# A minibinder for a bacterial recombinase domain

The starting design is a 64-residue minibinder that lays two helices and two loops against a helical face of a bacterial resolvase/invertase-type recombinase catalytic domain-containing protein.

Target: MKKIGYIKASLKEEVEEQSESLIAAGCSKIYVEPVNNFNFQNKVKLAQVIEILKSKDTLAVTRLSILSSSVQTLLELMFTLEEKEIILEATKQQYISSNSYNLDELLFFLSEFIEDIRVEKQAAGIQKAKDECRRLGRPPKLSHKEVLKAIELKQNNTSQQVANRFGVGRSTLYRHIAKYKEAS

Starting design: MPPRFSNSPRMREAHDDLAARIRRRLRENNLSGGRFTRFFRSFLIEEFVGFEERLDEIAREEAQ

Predicted complex (target, then binder):
Amino acid sequence: MKKIGYIKASLKEEVEEQSESLIAAGCSKIYVEPVNNFNFQNKVKLAQVIEILKSKDTLAVTRLSILSSSVQTLLELMFTLEEKEIILEATKQQYISSNSYNLDELLFFLSEFIEDIRVEKQAAGIQKAKDECRRLGRPPKLSHKEVLKAIELKQNNTSQQVANRFGVGRSTLYRHIAKYKEAS
Amino acid sequence: MPPRFSNSPRMREAHDDLAARIRRRLRENNLSGGRFTRFFRSFLIEEFVGFEERLDEIAREEAQ
């Protein structure tokens, strides 16, 4: 039996924070959904992870909201995992699908998911409005100090992990690093 | 005791209504609870989709 972790970039949790939680939960491998998937609805890595999981294996995330942006899609996924006898764990919610829960606990886990999705959608809308308001005087997305830290972190981390840590896409990270190297 | 859902009284009421409808369906089918994936799938999807829509409505009204 193995436990496989799945990470997706989130405004609430950095990739490193998610990774720490999943390692502590005993994940033998951790997969990260690429940040530059335009709409996050194309979860190619998640689909691949589900294909390699076998009966009595565990799929672990920090929160159920990592798996889906709608309650319907989440429930359909949960039904699919149950049919395959795959255990689902949400480490920060203390949810494990093989445990017995009373109805209030089950409702709370799903209600937490719905609230997490609402908050994420609201925060994404606010960020989009800020980006549109800043078009004429756009500041750099990474400060000089943050670029130096990013260069240091790339020595021991993937470019995606570093980009997620600073809340930027990989192309933005590369652009800032390239600009710094040209100036030096 | 389970944690309180939301600080909004209206959202807590919507959550209580959802719980009541699910409890009624469990009794009608002689189920005592457990993993929610053991419920009727279409029923659960409909109830939680309706709940999600109700929460969005309440949030919009409270933001006014």

Binder helix 1 covers target Leu103 and Leu107, while helix 2 runs across target Val71, Leu75, Phe79, Leu110 and Ile114. The binder's N-terminal loop rests on target Phe108 and Ser111, and its middle loop reaches target Met78 and Glu82. Throughout, residues numbered above 64 are the target's and the rest are the binder's.

Structures and outcomes alike come from a model's prediction of the interface, with nothing measured in a lab. Each step mutates the working design, the best so far, and is compared with it.

## Helix 2 and the N-terminal loop

Step 1 makes R41W in helix 2, where Arg41 lies against target Phe79 and forms a salt bridge with Glu83. The variant is predicted to bind better and becomes the working design. Trp41 covers Leu75, Met78 and Phe79 and hydrogen-bonds to Glu82, so wider nonpolar contact probably repays the lost bridge.

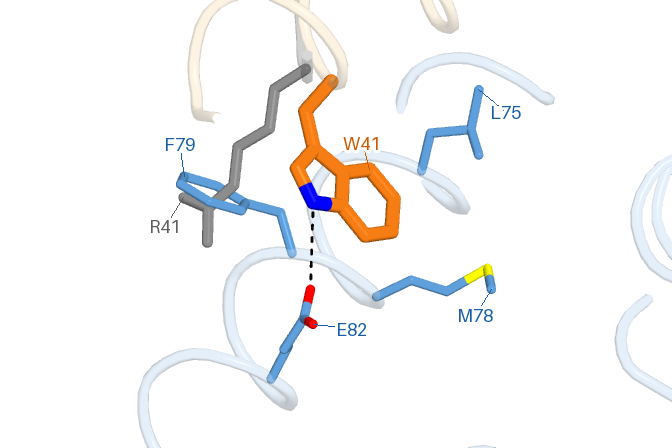
R41W, with the old side chain gray, the new one orange, and target Leu75, Met78, Phe79 and Glu82 blue. These views use one predicted model apiece and draw its polar contacts as dashes; the text follows the consensus of the predictions, so the two can differ.

Step 2 combines P2R, R4P, L26F and F48M. Pro2 grazes target Phe108, Arg4 bridges to Glu115, Leu26 meets Leu103, and Phe48 sits among Val71, Leu75, Leu107, Leu110 and Ile114. This scores above the working design, and all four are kept. Met48 holds Val71, Leu75 and Leu110, and nearby Leu44 gains the latter two. Flexible methionine may let the helix settle, though its share is not isolated.

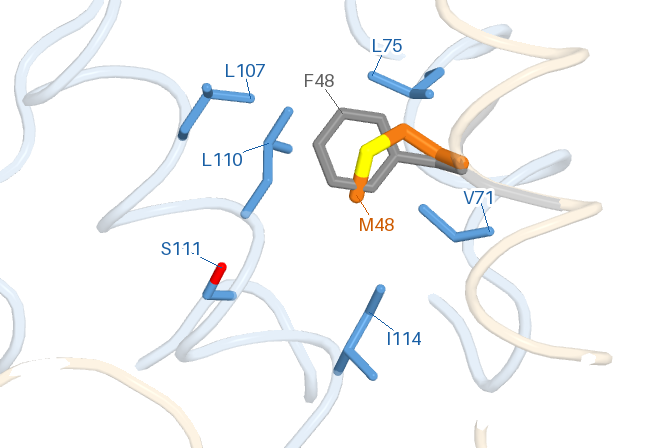
F48M among target Val71, Leu75, Leu110 and Ile114.

Step 3 tries P4F, E52R, D56M and A59L. Pro4 rests on target Phe108 and Ser111, Glu52 and Asp56 pair with Lys121 and Arg118 respectively, and Ala59 skims Arg118. The set underperforms in silico and is dropped. Both salt bridges vanish and Phe4 moves to Glu115. Removing acids opposite a basic patch is a plausible cost.

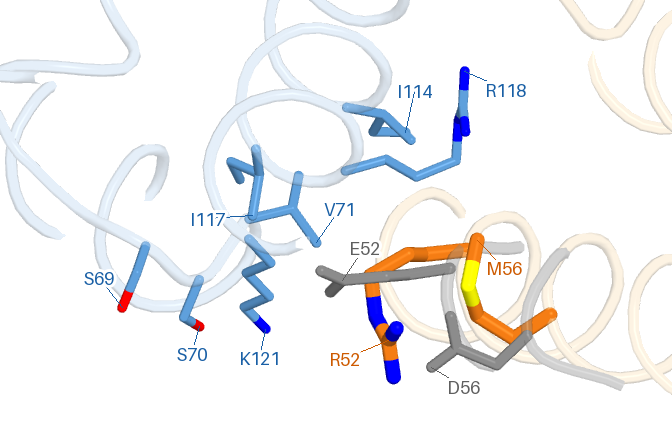
E52R and D56M near target Ile114, Arg118 and Lys121.

Step 4 introduces R23Y, R35Q and L44F. Arg23 pairs with target Asp104, Arg35 leans on Glu82, and Leu44 touches Leu75 and Leu110. The variant scores far below the working design. Tyr23 hydrogen-bonds to Asp104, Gln35 lets go, and Phe44 adds Leu107. The ring may crowd the interface, as Trp41 and Asp56 also lose contacts.

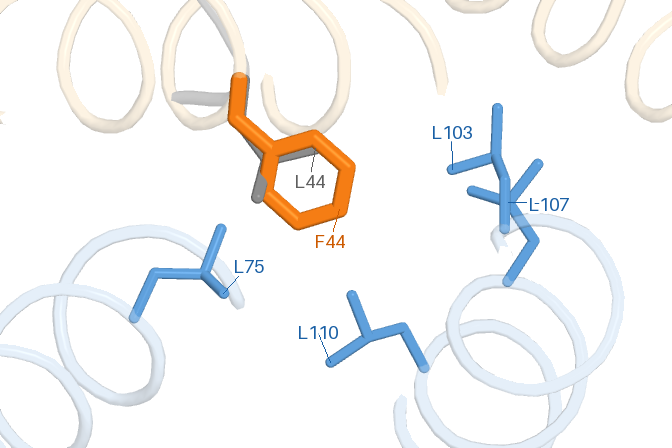
L44F beside target Leu75, Leu107 and Leu110.

Step 5 makes L44Q, L55V, D56Q and E62W along helix 2. Leu44 lies on target Leu75 and Leu110, Leu55 and Asp56 engage Arg118, and Glu62 is free. The variant is predicted to bind much worse, and the model cannot place it reliably. A polar amide among leucines and a lost charge pair are both suspects.

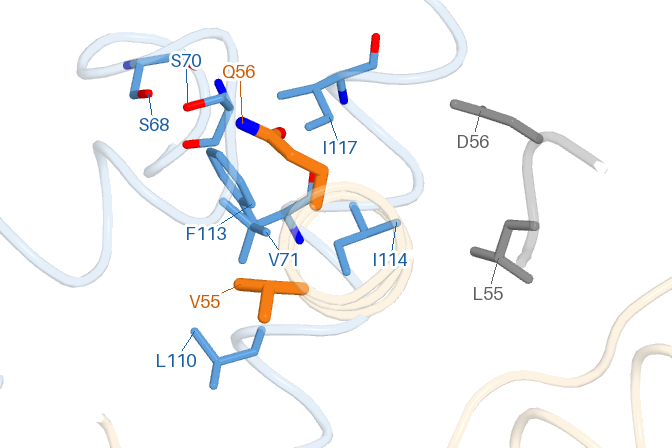
L55V and D56Q with target Val71, Ile114 and Ile117.

Step 6 tests P4W, R35N and I45V, where Pro4 contacts target Phe108 and Ser111, Arg35 contacts Glu82, and Ile45 contacts Gln72 and Leu75. It underperforms badly in silico. Val45 keeps its partners, but Asn35 has none, and Trp4 shifts toward Glu115 while Phe5 loses Ile114 and Glu115. A disturbed N-terminal loop may contribute.

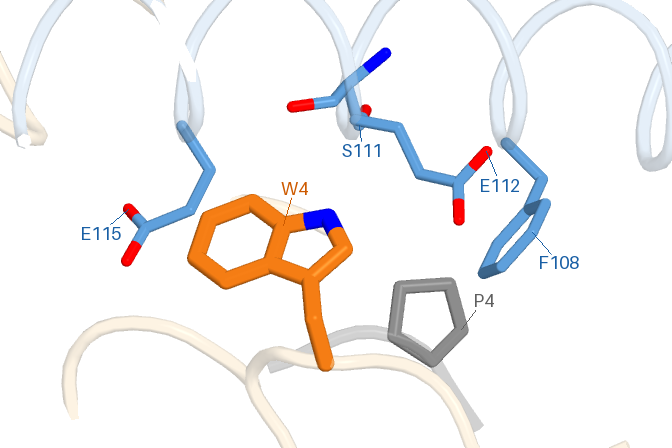
P4W against target Phe108, Ser111 and Glu115.

Step 7 brings F5L, R35M, M48V and L55A. The old residues touch target Ile114 and Glu115 (Phe5), Glu82 (Arg35), the patch around Leu75 (Met48) and Arg118 (Leu55). The result scores far below the working design, with no dependable placement. Shrinking three nonpolar side chains probably leaves the interface underfilled.

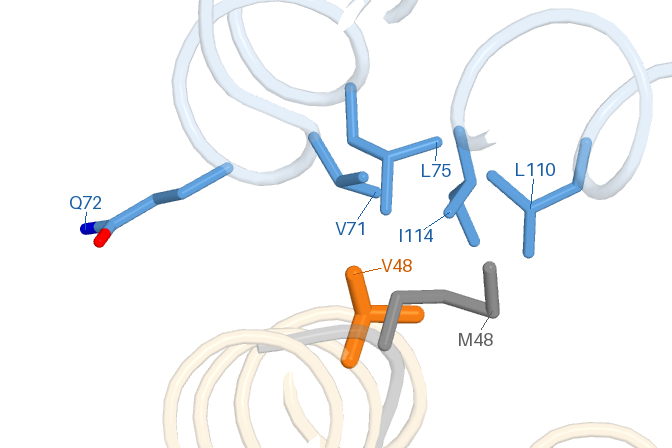
M48V facing target Val71, Leu75 and Leu110.

## Helix 1 and the patch around target Val71

Step 8 applies I22T, R23E and L55I. Ile22 covers target Leu103 and Leu107, Arg23 bridges to Asp104, and Leu55 rests on Arg118. The variant outperforms the working design in silico and replaces it. Thr22 keeps both leucines, Glu23 loses the bridge, Ile55 moves onto Ile114, and Glu52 gains a hydrogen bond to the Val71 backbone. Better seating of helix 2 may outweigh the losses.

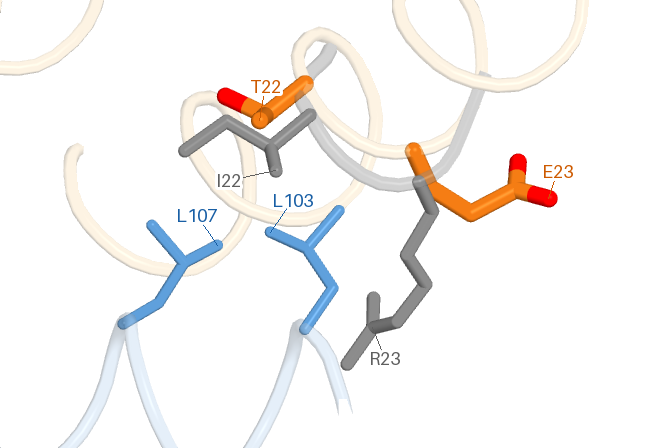
I22T and R23E beside target Leu103 and Leu107.

Step 9 makes F36R, E46Y, M48Y and V49Q. Phe36 lies on target Glu82, Glu46 has no lasting partner, Met48 meets Val71, Leu75 and Leu110, and Val49 meets Gln72. It is predicted to bind far worse, and its position is uncertain. Tyrosine's rigid ring and hydroxyl may suit the nonpolar site poorly.

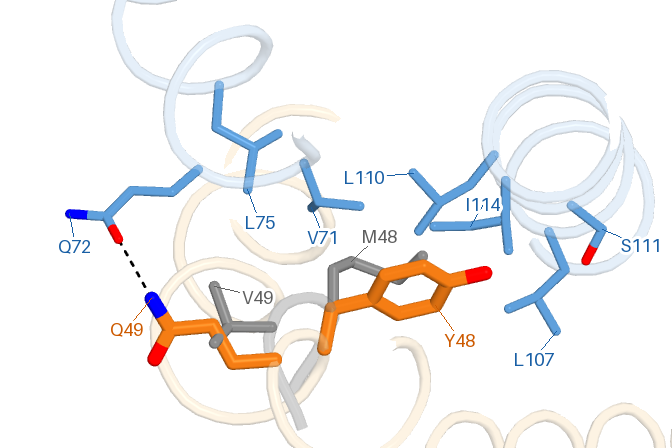
M48Y and V49Q near target Val71, Gln72 and Leu75.

Step 10 combines E23R, F39A, W41K and E52Q. Glu23 brushes target Leu103, Phe39 is unengaged, Trp41 covers Leu75, Met78 and Phe79, and Glu52 bonds to the Val71 backbone. The set scores above the working design and is carried forward. Arg23 regains Asp104, Lys41 keeps Phe79 and pairs with Glu82, and Gln52 bonds to the backbones of Ser69 and Val71. These polar links probably help, and an amide can donate hydrogen bonds as well as accept them.

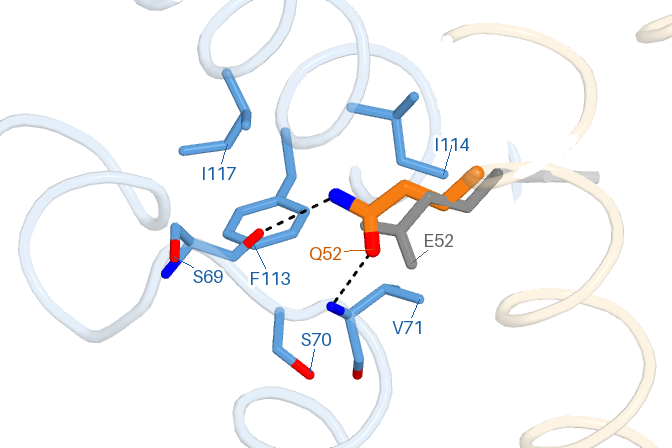
E52Q beside target Ser69, Val71 and Ile114.

Step 11 tries R2K, T22N, M48E and A59G. Arg2 grazes target Phe108, Thr22 touches Leu103 and Leu107, Met48 fills its nonpolar site, and Ala59 meets Arg118. The variant underperforms heavily in silico and yields no trustworthy complex. Burying a charge at 48 is a likely cost, and glycine may loosen the helix.

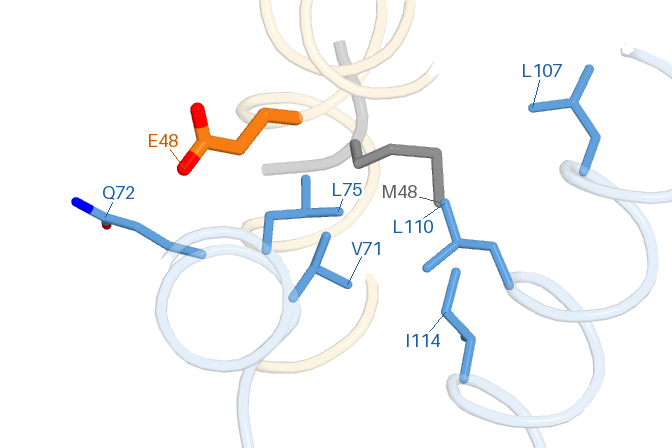
M48E among target Val71, Leu75 and Leu110.

Step 12 introduces P3N, T22V and F43L. Pro3 skims target Phe108, Thr22 sits on Leu103 and Leu107, and Phe43 makes no stable contact. This is predicted to bind better and becomes the working design. Val22 keeps both leucines, while Met1 and Arg2 settle on Asp104 and Phe108. Trading a hydroxyl for a methyl should suit the leucines, but any of the three mutations could be responsible.

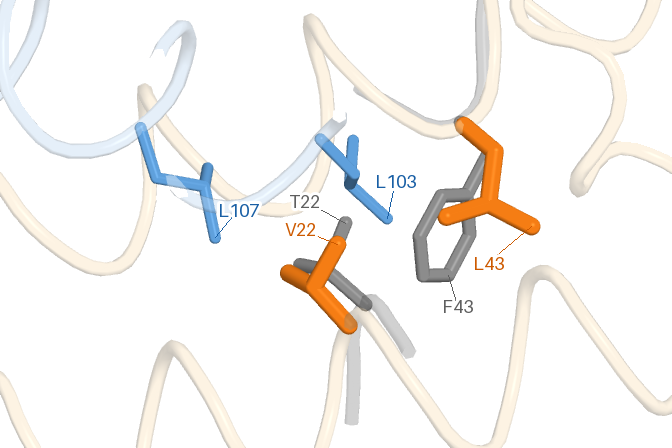
T22V and F43L with target Leu103 and Leu107.

## The central leucines and their rim

Step 13 makes M1Q, F5A, F40Y and L44Y. Met1 touches target Asp104 and Leu107, Phe5 touches Ser111 and Glu115, Phe40 brushes Leu106, and Leu44 sits on Leu75 and Leu110. The variant scores far below the working design. Gln1 and Ala5 largely disengage, and Tyr44 leaves Leu110 for Phe79 and Leu103, so both the loop and the center may suffer.

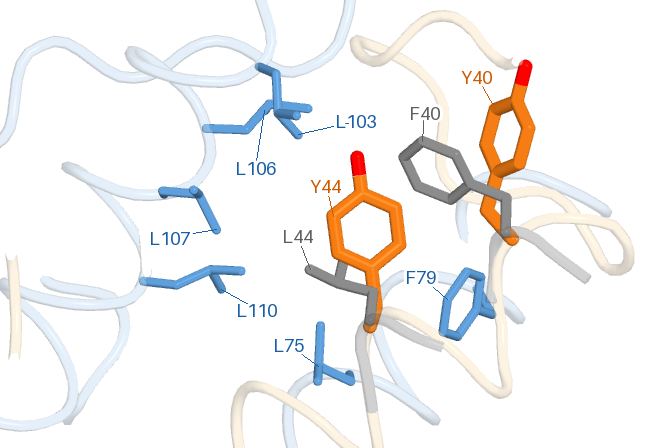
L44Y and F40Y near target Leu75, Phe79 and Leu103.

Step 14 tests M11E, L44R and M48V. Met11 rests on target Arg118, while Leu44 and Met48 share Leu75 and Leu110. It is predicted to bind much worse. The binder shifts, Arg44 finds no partner, and Val48 loses Leu75. Glu11 pairs with Arg118 but lies near the like-charged Glu115. Uncovering the leucines is probably costly.

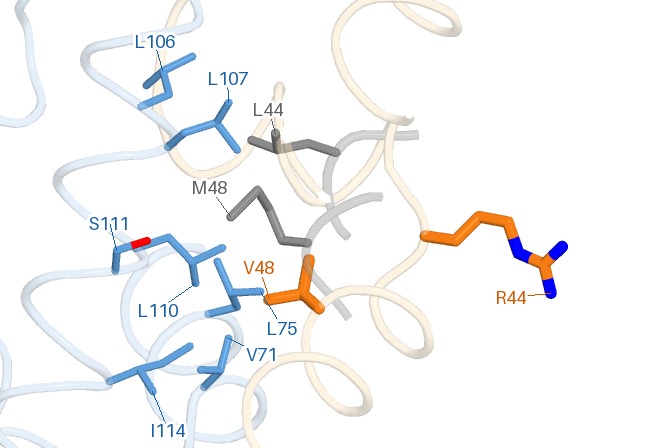
M48V and L44R facing target Val71, Leu75 and Leu110.

Step 15 applies F5L, L18Q and Q52N. Phe5 lies on target Ser111 and Glu115, Leu18 skims Leu107 and Ser111, and Gln52 bonds to the Ser69 and Val71 backbones. The set underperforms in silico. Leu5 keeps only Glu115, Gln18 disengages, and Asn52 loses both bonds, probably because it is too short.

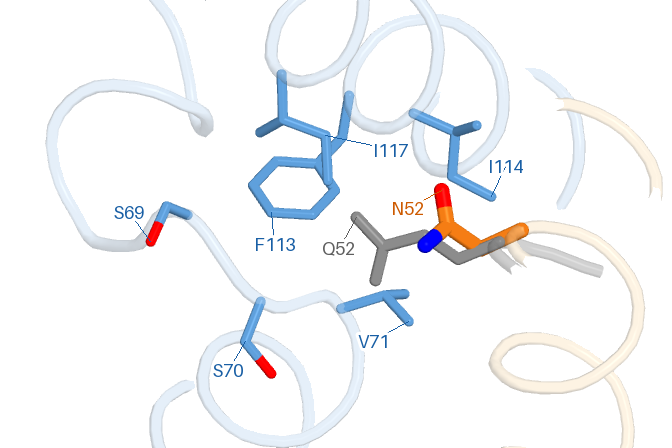
Q52N beside target Ser69, Val71 and Ile114.

Step 16 brings P4I, F5L, K41R and I45L. Pro4 and Phe5 span target Phe108 to Glu115, Lys41 now pairs with Glu83, and Ile45 touches Gln72, Leu75 and Phe79. The variant scores below the working design. Arg41 keeps the bridge, but Ile4 loses Phe108, Leu5 loses Ser111 and Leu45 loses Phe79, suggesting that small mismatches in shape add up.

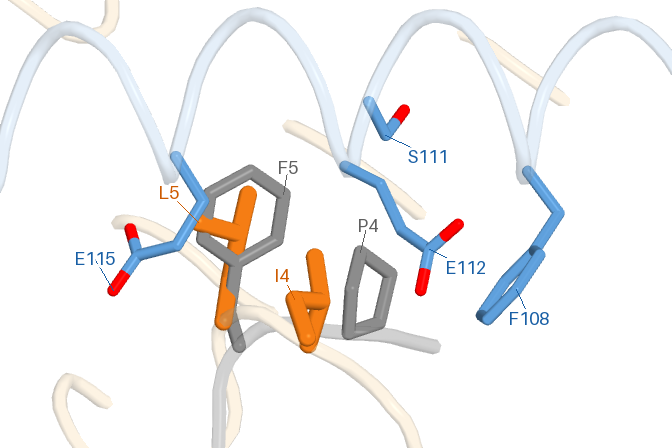
P4I and F5L against target Phe108, Ser111 and Glu115.

Step 17 makes L44F alone, replacing the leucine on target Leu75 and Leu110. It is predicted to bind worse. Phe44 adds Leu103 and Leu106, yet Phe36 leaves Glu82 and Lys41 loses its bridge to Glu83. The ring seems to gain contact at its neighbors' expense.

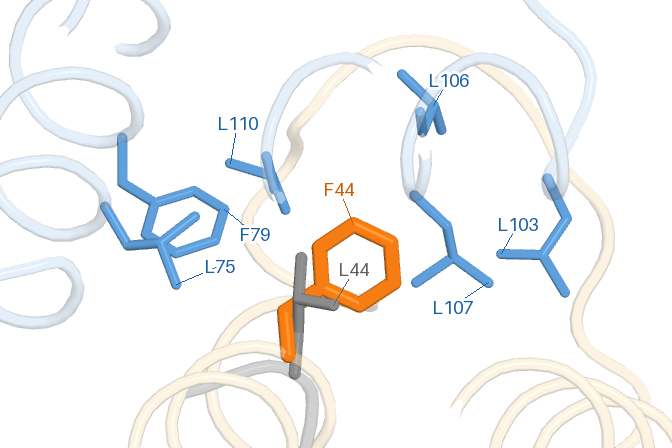
L44F among target Leu75, Leu103, Leu106 and Leu110.

Step 18 combines P4W, L18I and L44F. Pro4 covers target Phe108, Ser111 and Glu112, Leu18 grazes Leu107 and Ser111, and Leu44 holds Leu75 and Leu110. The variant scores far below the working design. Trp4 keeps proline's partners and Phe44 spreads as before, while Ile18 disengages, Phe5 loses Ser111 and Val22 loses Leu107. Added bulk may unseat these neighbors, though the contacts do not fully explain so large a drop.

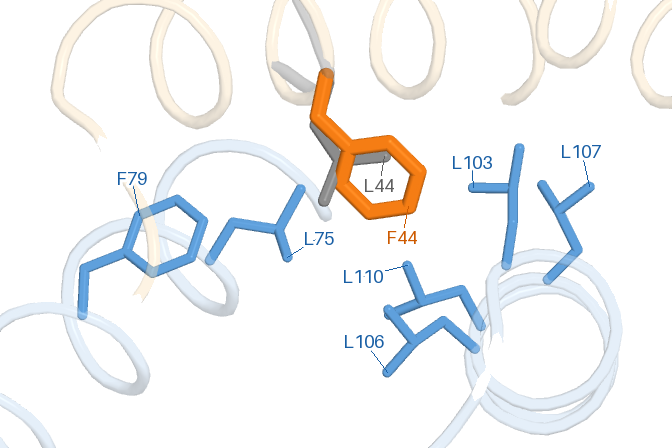
L44F with target Leu75, Leu106, Leu107 and Leu110.

## The whole interface

The best design is the one from step 12, which builds on steps 1, 2, 8 and 10. Its interface is modelled with confidence, and it is predicted to bind far better than the start.

Final design: MRNPFSNSPRMREAHDDLAARVRRRFRENNLSGGRFTRAFKSLLIEEMVGFQERIDEIAREEAQ

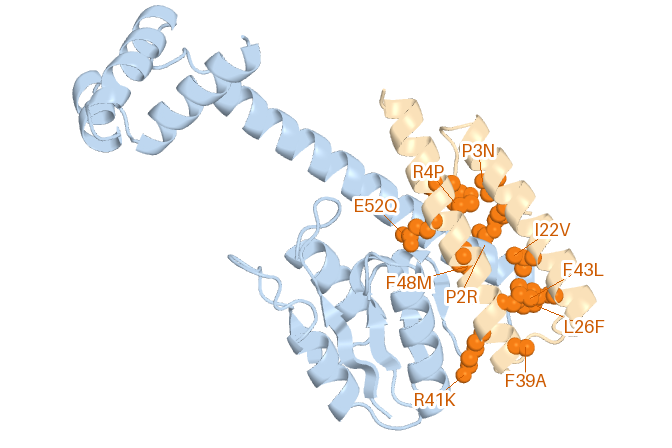
The final complex, with the target pale blue, the binder pale orange and side chains that differ from the start as orange spheres.

The predictions favor a nonpolar center of moderate bulk: binder Leu44, Ile45 and Met48 over target Val71, Leu75, Phe79 and Leu110. Beside it, binder Val22 and Phe26 cover the Leu103 patch, Pro4 and Phe5 hold the loop along Phe108 to Glu115, and Ile55 meets Ile114.

At the rim they favor matched polar groups: a glutamine at 52 that reaches the target backbone, an acid at 56 facing Arg118 and Lys121, and bases at 23 and 41 facing Asp104 and Glu82 or Glu83. Those last two bridges look negotiable, since each is absent from one improved design.

The predictions disfavor aromatic or polar residues at 44, valine, tyrosine or glutamate at 48, bulky replacements for Pro4, and smaller ones for Phe5. Of these, only L44F is tested alone, so the rest are inferred from grouped mutations.